Scientist: The target is a DUF3368 domain-containing protein from Pseudomonadota, possibly a single domain of it: MSKSLLVVDSGPLIALAKLGLLGLPGQLFGQVLVPEAVFNECLAQSQCEDAAAIRQAVASGVLCRIPADVPSEEVRATKLDPGETAAIASALARDAEILIDERQGRRSAQALGLQVIGVCGLLLLGKRAGHVQRLAPLMERLCAVGYYISPSLRSGMLAAAGECTD

The starting design is a 70-residue minibinder: MSELLKRFKEAYAEMSQILKNGPVPDEDDREWFQSVLNILERMIKRLKEAAKEEEGGGGDEEEDEEERRR

Predicted structure:
């Protein structure tokens, strides 16, 4: 198991709940941290089944709920939503990597020096590590819940996973 | 070298090749591949460090340390 820390944003966490893969980040990063603001957003924004899965993942220790870190002026200046702000502040405080998909959030995190991964990247690493059997059906399910994956990115991801697609 | 380290090194090489020689991705797709490569490189480094610790830290030079006088 890796000794790394991963801080997660709410959108990716809800997506992982929908895929039944809330355990995947911890199989890749060692410890997975959910700031209070992110946890509250997940409960407010998700369907009952997804919220229940996230609560259970916290209760079982799969996800580690953490108190808010005070964002620096640089982080506040990004004007991101509270969950993204909390995730970035917490990741900076711990020199952690960050799981975040929203475009402005990713760019802001990168500009502040964080290493960023999205849900699709996490799934690919899960496949290569042997924790995911097939990437293609999971990508289809992500698209069904609102993710856009360009044809060229889809092809590249499946090639990197060792999977052929139509 | 652990099986996970081997898998991640292979993934890194394959993704690097896709970024370099695959269909020309737009800027967002290129950034996506690069961000995954960056994290994969960090994971590979951590796995290499863990593997060295498992072998008793500097196993190749352990006899030299044992023979040194204090």
């Amino acid at each position: 198991m890796s000794k790394s820390l991963l801080v997660v944003d709410s959108g990716p966490l809800i997506a992982l709940a929908k895929l039944g893969l809330l355990g995947l980040p911890g199989q890749l990063f060692g410890q997975v941290l959910v700031p209070e603001a992110v946890f509250n957003e997940c409960l407010a924004q998700s369907q009952c089944e997804d919220a229940a899965a996230i609560r259970q993942a916290v209760a079982s220790g799969v996800l580690c709920r953490i108190p808010a870190d005070v964002p620096s002026e640089e982080v506040r200046a990004t004007k991101l939503d509270p969950g993204e702000t909390a995730a970035i502040a917490s990741a900076l405080a711990r020199d952690a990597e960050i799981l975040i998909d929203e475009r402005q959030g990713r760019r802001s995190a990168q500009a502040l020096g964080l290493q960023v991964i999205g849900v699709c990247g996490l799934l690919l690493l899960g496949k290569r590590a042997g924790h995911v059997q097939r990437l293609a059906p999971l990508m289809e399910r992500l698209c069904a819940v609102g993710y856009y994956i360009s044809p060229s990115l889809r092809s590249g991801m499946l090639a990197a996973a060792g999977e052929c697609t139509d | 070298m652990s099986e996970l380290l081997k898998r991640f090194k292979e993934a890194y090489a394959e993704m690097s090749q896709i970024l370099k020689n695959g269909p020309v991705p737009d800027e967002d797709d290129r950034e996506w591949f690069q961000s995954v490569l960056n994290i994969l490189e960090r994971m590979i480094k951590r796995l290499k460090e863990a593997a060295k610790e498992e072998e008793g830290g500097g196993g190749d030079e352990e006899e030299d340390e044992e023979e040194r006088r204090r």

Where does it sit?

Colleague: Its first helix lies against target L124, R128, A129 and the G156 to A160 stretch. The second crosses a hydrophobic surface including target F29, I117, L125 and L153, bordered by the charged E97, R103 and R106. All structures and binding effects here come from evaluating computer models, not from measurement.

Scientist: Each mutant is compared with the incumbent, the best design so far. What does R42A do?

Colleague: It is predicted to be neutral, so the starting design stays. The arginine, on the binder's second helix, forms a salt bridge with target E97 and rests against Q115. Alanine only grazes E97, which suggests that bridge is dispensable.

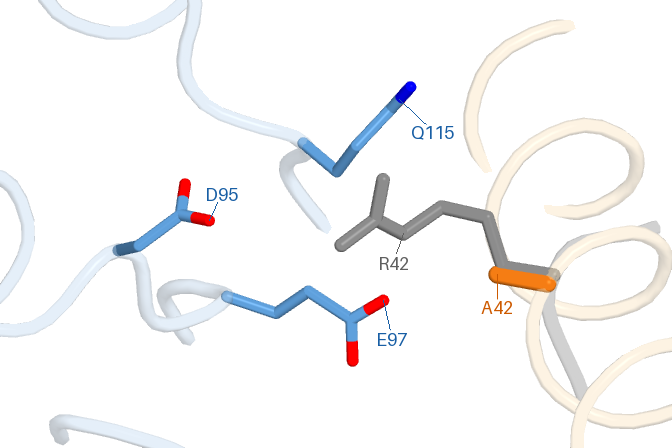
R42A near target D95, E97 and Q115, with the old side chain gray, the new one orange and target residues blue. Here and below, any dashes link polar atoms that lie close in one sampled model; the text counts only contacts that most of the models share.

Scientist: And R7D, on the first helix?

Colleague: Predicted binding is weaker. Arginine lies along target R128 and hydrogen-bonds to the backbone of A129. Aspartate loses both contacts, leaving a backbone hydrogen bond with R128. An opposite charge nearby apparently cannot replace the longer side chain's reach.

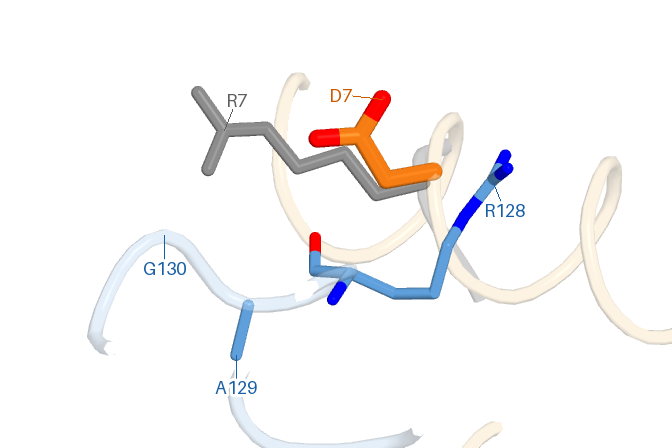
R7D with target R128, A129 and G130.

Scientist: What about V36I, on the second helix?

Colleague: Predicted affinity decreases sharply. Valine sits against target L125, whereas isoleucine meets G121 and M157 instead. Binder W32 also moves from target C120, G121 and M157 toward R106 and G118, and binder E31 gains a salt bridge with R106. My inference is that this spot has little room for an extra carbon.

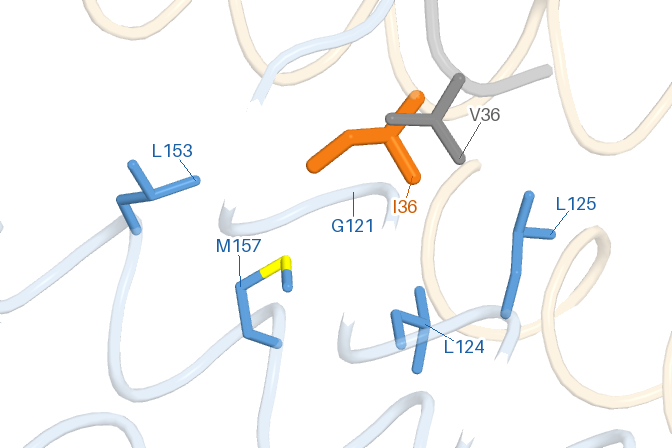
V36I among target G121, L124, L125, L153 and M157.

Scientist: How does R42H fare?

Colleague: It is strongly disfavored by the calculation. Histidine still touches target Q115, but the E97 salt bridge becomes a hydrogen bond, and binder I39 loses target F29. Since alanine is tolerated, lost charge is an unlikely explanation; the rigid ring may disturb neighboring packing.

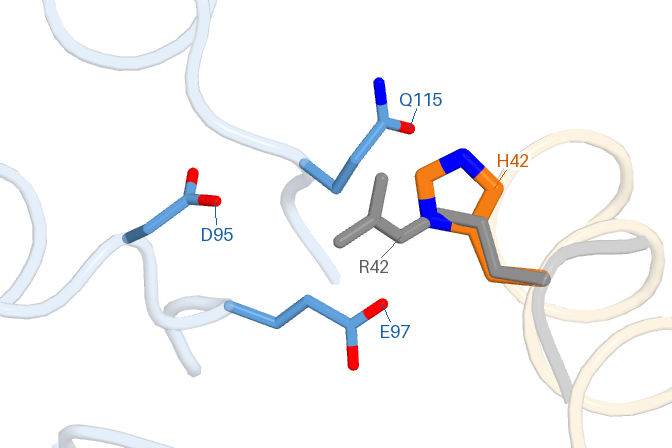
R42H beside target D95, E97 and Q115.

Scientist: What happens with R7F?

Colleague: That swap is predicted to destabilize the complex considerably. Phenylalanine hardly reaches target R128 and has no side-chain donor for the A129 backbone, so it replaces neither of arginine's contacts.

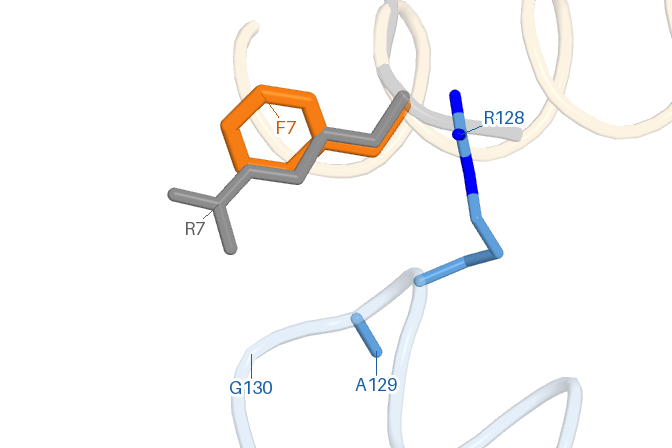
R7F near target R128, A129 and G130.

Scientist: And I39F, on the second helix?

Colleague: Predicted binding is much weaker. Isoleucine nestles among target F29, E97, Q115, V116 and I117. Phenylalanine reaches L125 but leaves Q115 and V116. Despite some gains elsewhere, the binder loses the salt bridge from its E14 to target R128 and the contact from its M15 to target L124. The larger ring may shift how both helices sit.

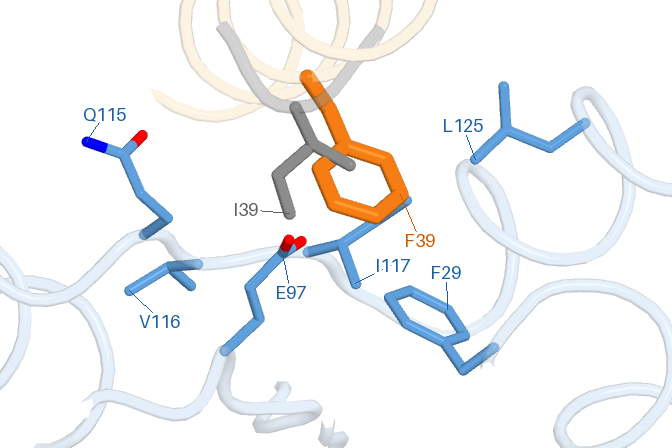
I39F amid target F29, E97, Q115, V116, I117 and L125.

Scientist: Does D28E change anything?

Colleague: Predicted affinity is essentially unchanged, and the swap is not kept. Aspartate, at the start of the second helix, pairs with target R103 and R107, while glutamate just brushes R103. Those bridges seem to add little, perhaps because water competes for them.

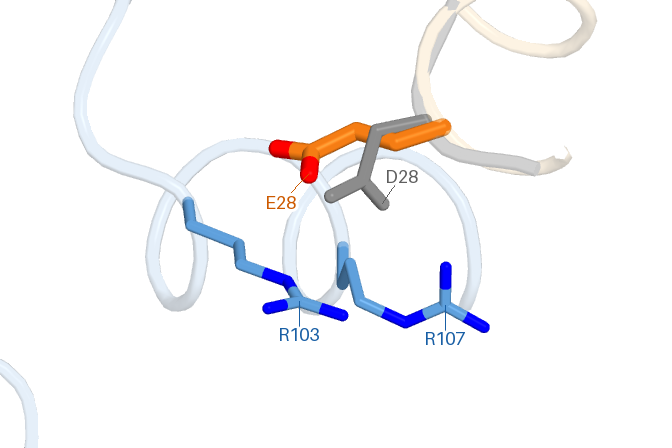
D28E with target R103 and R107.

Scientist: What of L40K?

Colleague: It is predicted to be highly deleterious. Leucine, on the second helix, makes a hydrophobic contact with target L125. With lysine, the binder has no reliable modelled placement, so I cannot describe new contacts. A charge against that nonpolar surface is plausibly costly.

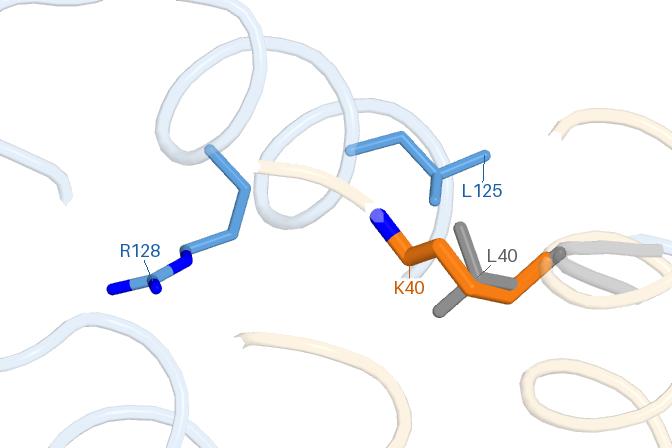
L40K near target L125 and R128.

Scientist: How about I18V, late in the first helix?

Colleague: The calculation has no real preference, so isoleucine stays. Valine covers the same target residues, G156, A159 and A160, with a few contacts added elsewhere. Either branched hydrophobic side chain appears to suit this patch of small residues.

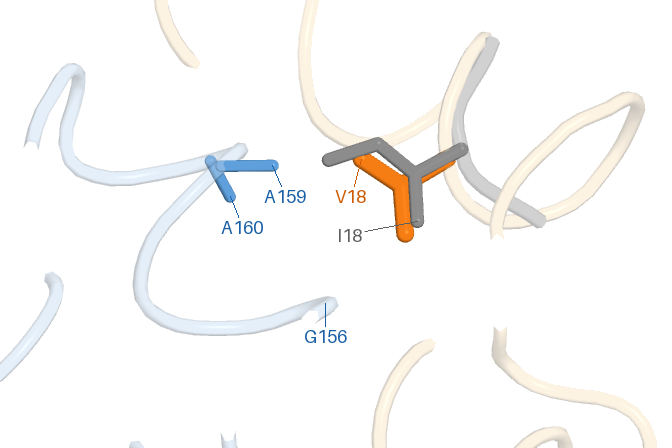
I18V against target G156, A159 and A160.

Scientist: And A11W, in the same helix?

Colleague: Predicted affinity falls steeply. Both side chains touch target R128, but with tryptophan, binder L40 loses target L125 and binder D28 loses its bridge to R107. Alanine probably allows a close approach that the bulky indole prevents.

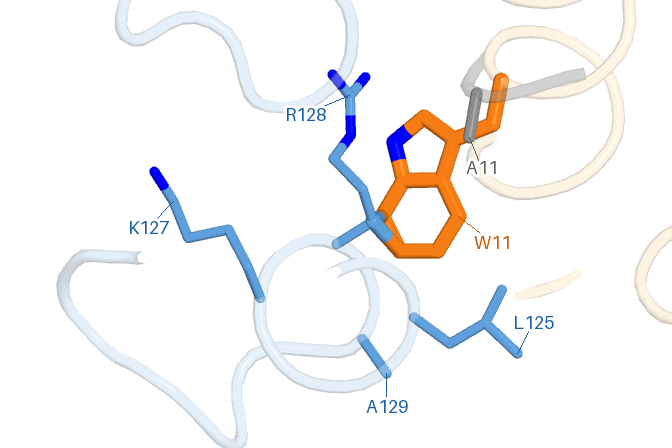
A11W with target L125, K127, R128 and A129.

Scientist: What does S35A do?

Colleague: It comes out neutral in the prediction and is not adopted. Serine, on the second helix, hydrogen-bonds to target R106; alanine only skims R106, Q110 and V116. The hydroxyl may gain little over bonding with water.

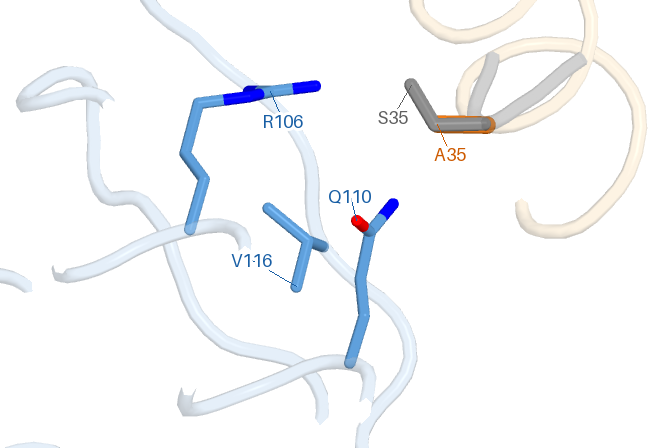
S35A beside target R106, Q110 and V116.

Scientist: And E53D?

Colleague: Predicted binding is about the same. Glutamate, far along the second helix, has no persistent contact with the target, and aspartate scarcely touches its M1. This position seems peripheral, and the starting design remains the incumbent.

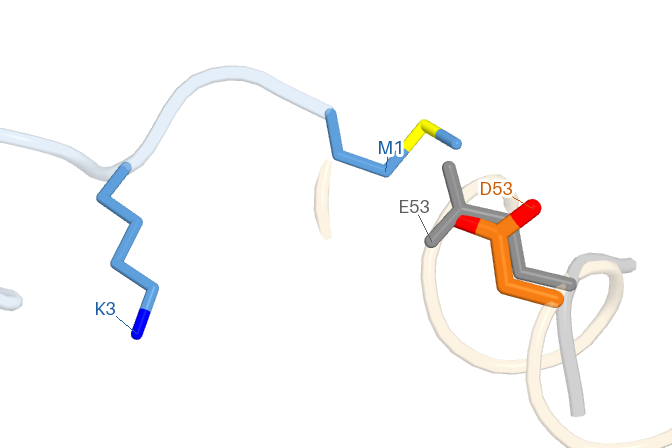
E53D near target M1 and K3.

Scientist: How does R7K compare?

Colleague: It is disfavored by the calculation. Lysine keeps the charge and the contact with target R128, but the bond to the A129 backbone disappears, and binder I39 loses target F29. Aspartate, phenylalanine and lysine all forfeit that bond, which points to arginine's guanidinium group mattering beyond its charge.

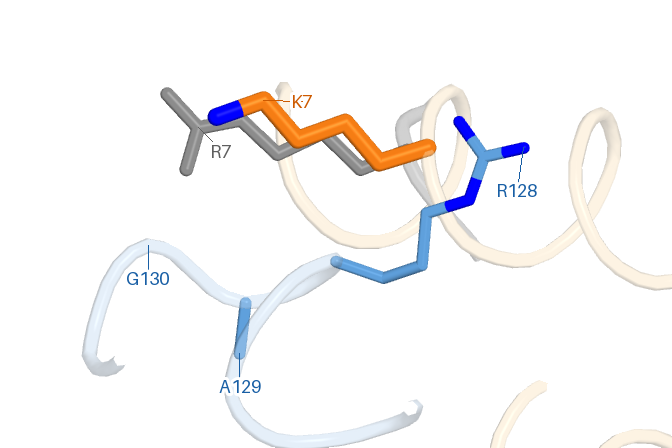
R7K alongside target R128, A129 and G130.

Scientist: What about P23I, in the loop between the helices?

Colleague: It is predicted to be beneficial and becomes the incumbent. Proline has no lasting target contact, while isoleucine lightly touches target S152 and G156. Binder F33 gains target M157, and binder W32 moves from C120, G121 and M157 toward R106 and G118. That same move accompanies V36I, so these contacts do not clearly explain the gain. Removing proline may let the loop settle differently.

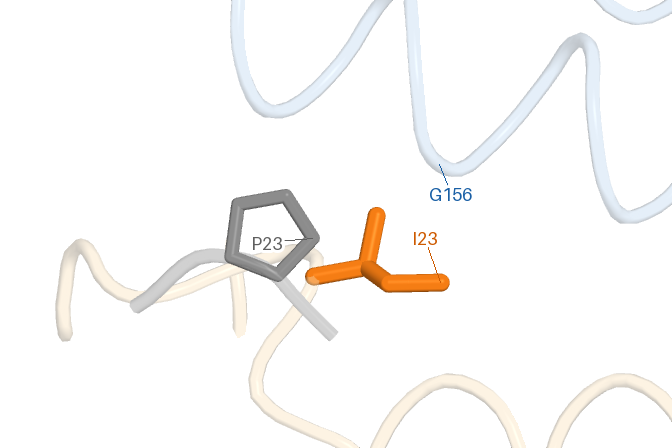
P23I near target G156.

Scientist: With I23 in place, what does E10V do?

Colleague: Predicted affinity holds steady, and glutamate stays. Both side chains only graze target R128 from the first helix, so the charge here seems unimportant.

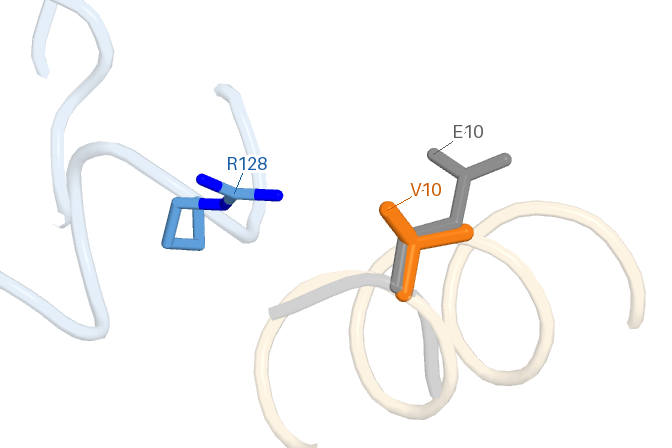
E10V with target R128.

Scientist: And W32Y?

Colleague: It is predicted to stabilize the complex, and joins P23I in the incumbent. Tryptophan, early in the second helix, lies against target R106, I117, G118 and L153. Tyrosine keeps all but I117, adds C120 and M157, and hydrogen-bonds to D101 and the backbone of V119 and C120. Binder S35 also bonds to target R106, and binder V36 meets G121. The pocket apparently suits a slimmer ring whose hydroxyl can satisfy its polar groups.

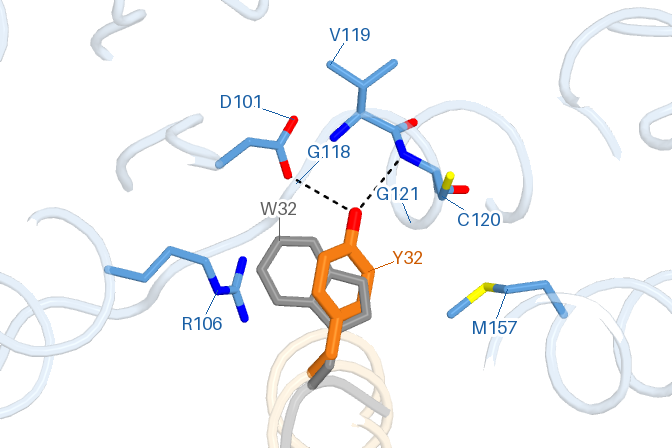
W32Y among target D101, R106, G118, V119, C120, G121 and M157.

Scientist: What does S35A do next to that tyrosine?

Colleague: Again it is predicted to be neutral, so serine stays. Serine now hydrogen-bonds to both target R106 and the V116 backbone, while alanine simply rests on V116. That packing may offset the lost bonds.

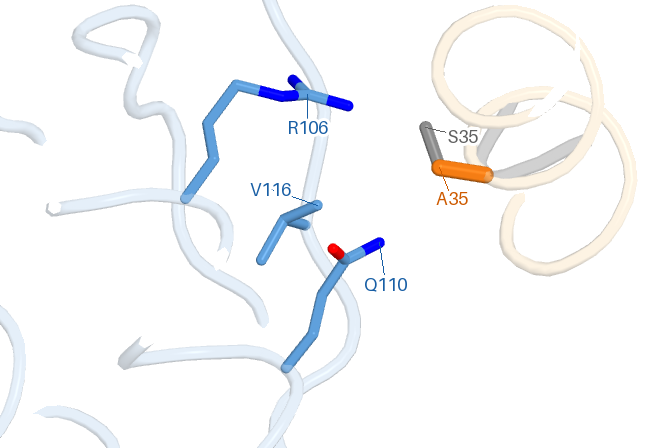
S35A in the Y32 design, with target R106, Q110 and V116.

Scientist: Which design is best overall?

Colleague: The one carrying P23I+W32Y, with a confidently modelled interface and much stronger predicted binding than the start: MSELLKRFKEAYAEMSQILKNGIVPDEDDREYFQSVLNILERMIKRLKEAAKEEEGGGGDEEEDEEERRR

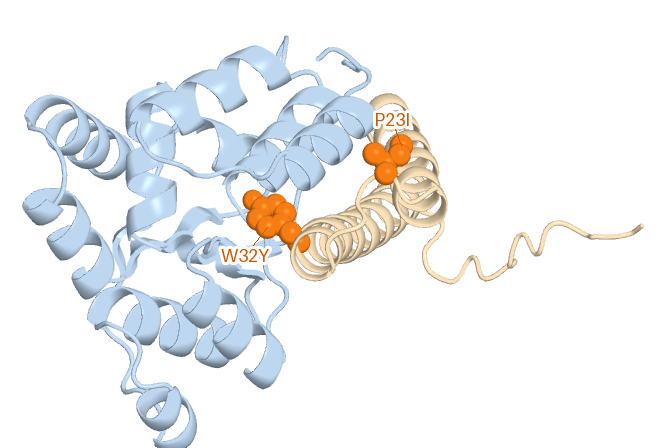
The final complex, with the target pale blue, the binder pale orange and the side chains of P23I+W32Y as orange spheres.

Scientist: So what does this target want from a binder?

Colleague: The predictions favor a closely fitted hydrophobic face on the second helix: binder V36 and L40 against target L125, and binder I39 against target F29 and I117. They favor tyrosine at binder position 32, combining ring packing with hydrogen bonds to target D101 and the nearby backbone, and isoleucine over proline at loop position 23. On the first helix, they favor arginine at 7 to reach the target's A129 backbone, and a small residue at 11 beside R128.

Binder positions 10, 18, 28, 35 and 53 tolerate the swaps tried, and 42 accepts alanine. The calculation disfavors extra bulk at 11, 36 or 39, lysine at 40, histidine at 42, and each replacement tried for R7.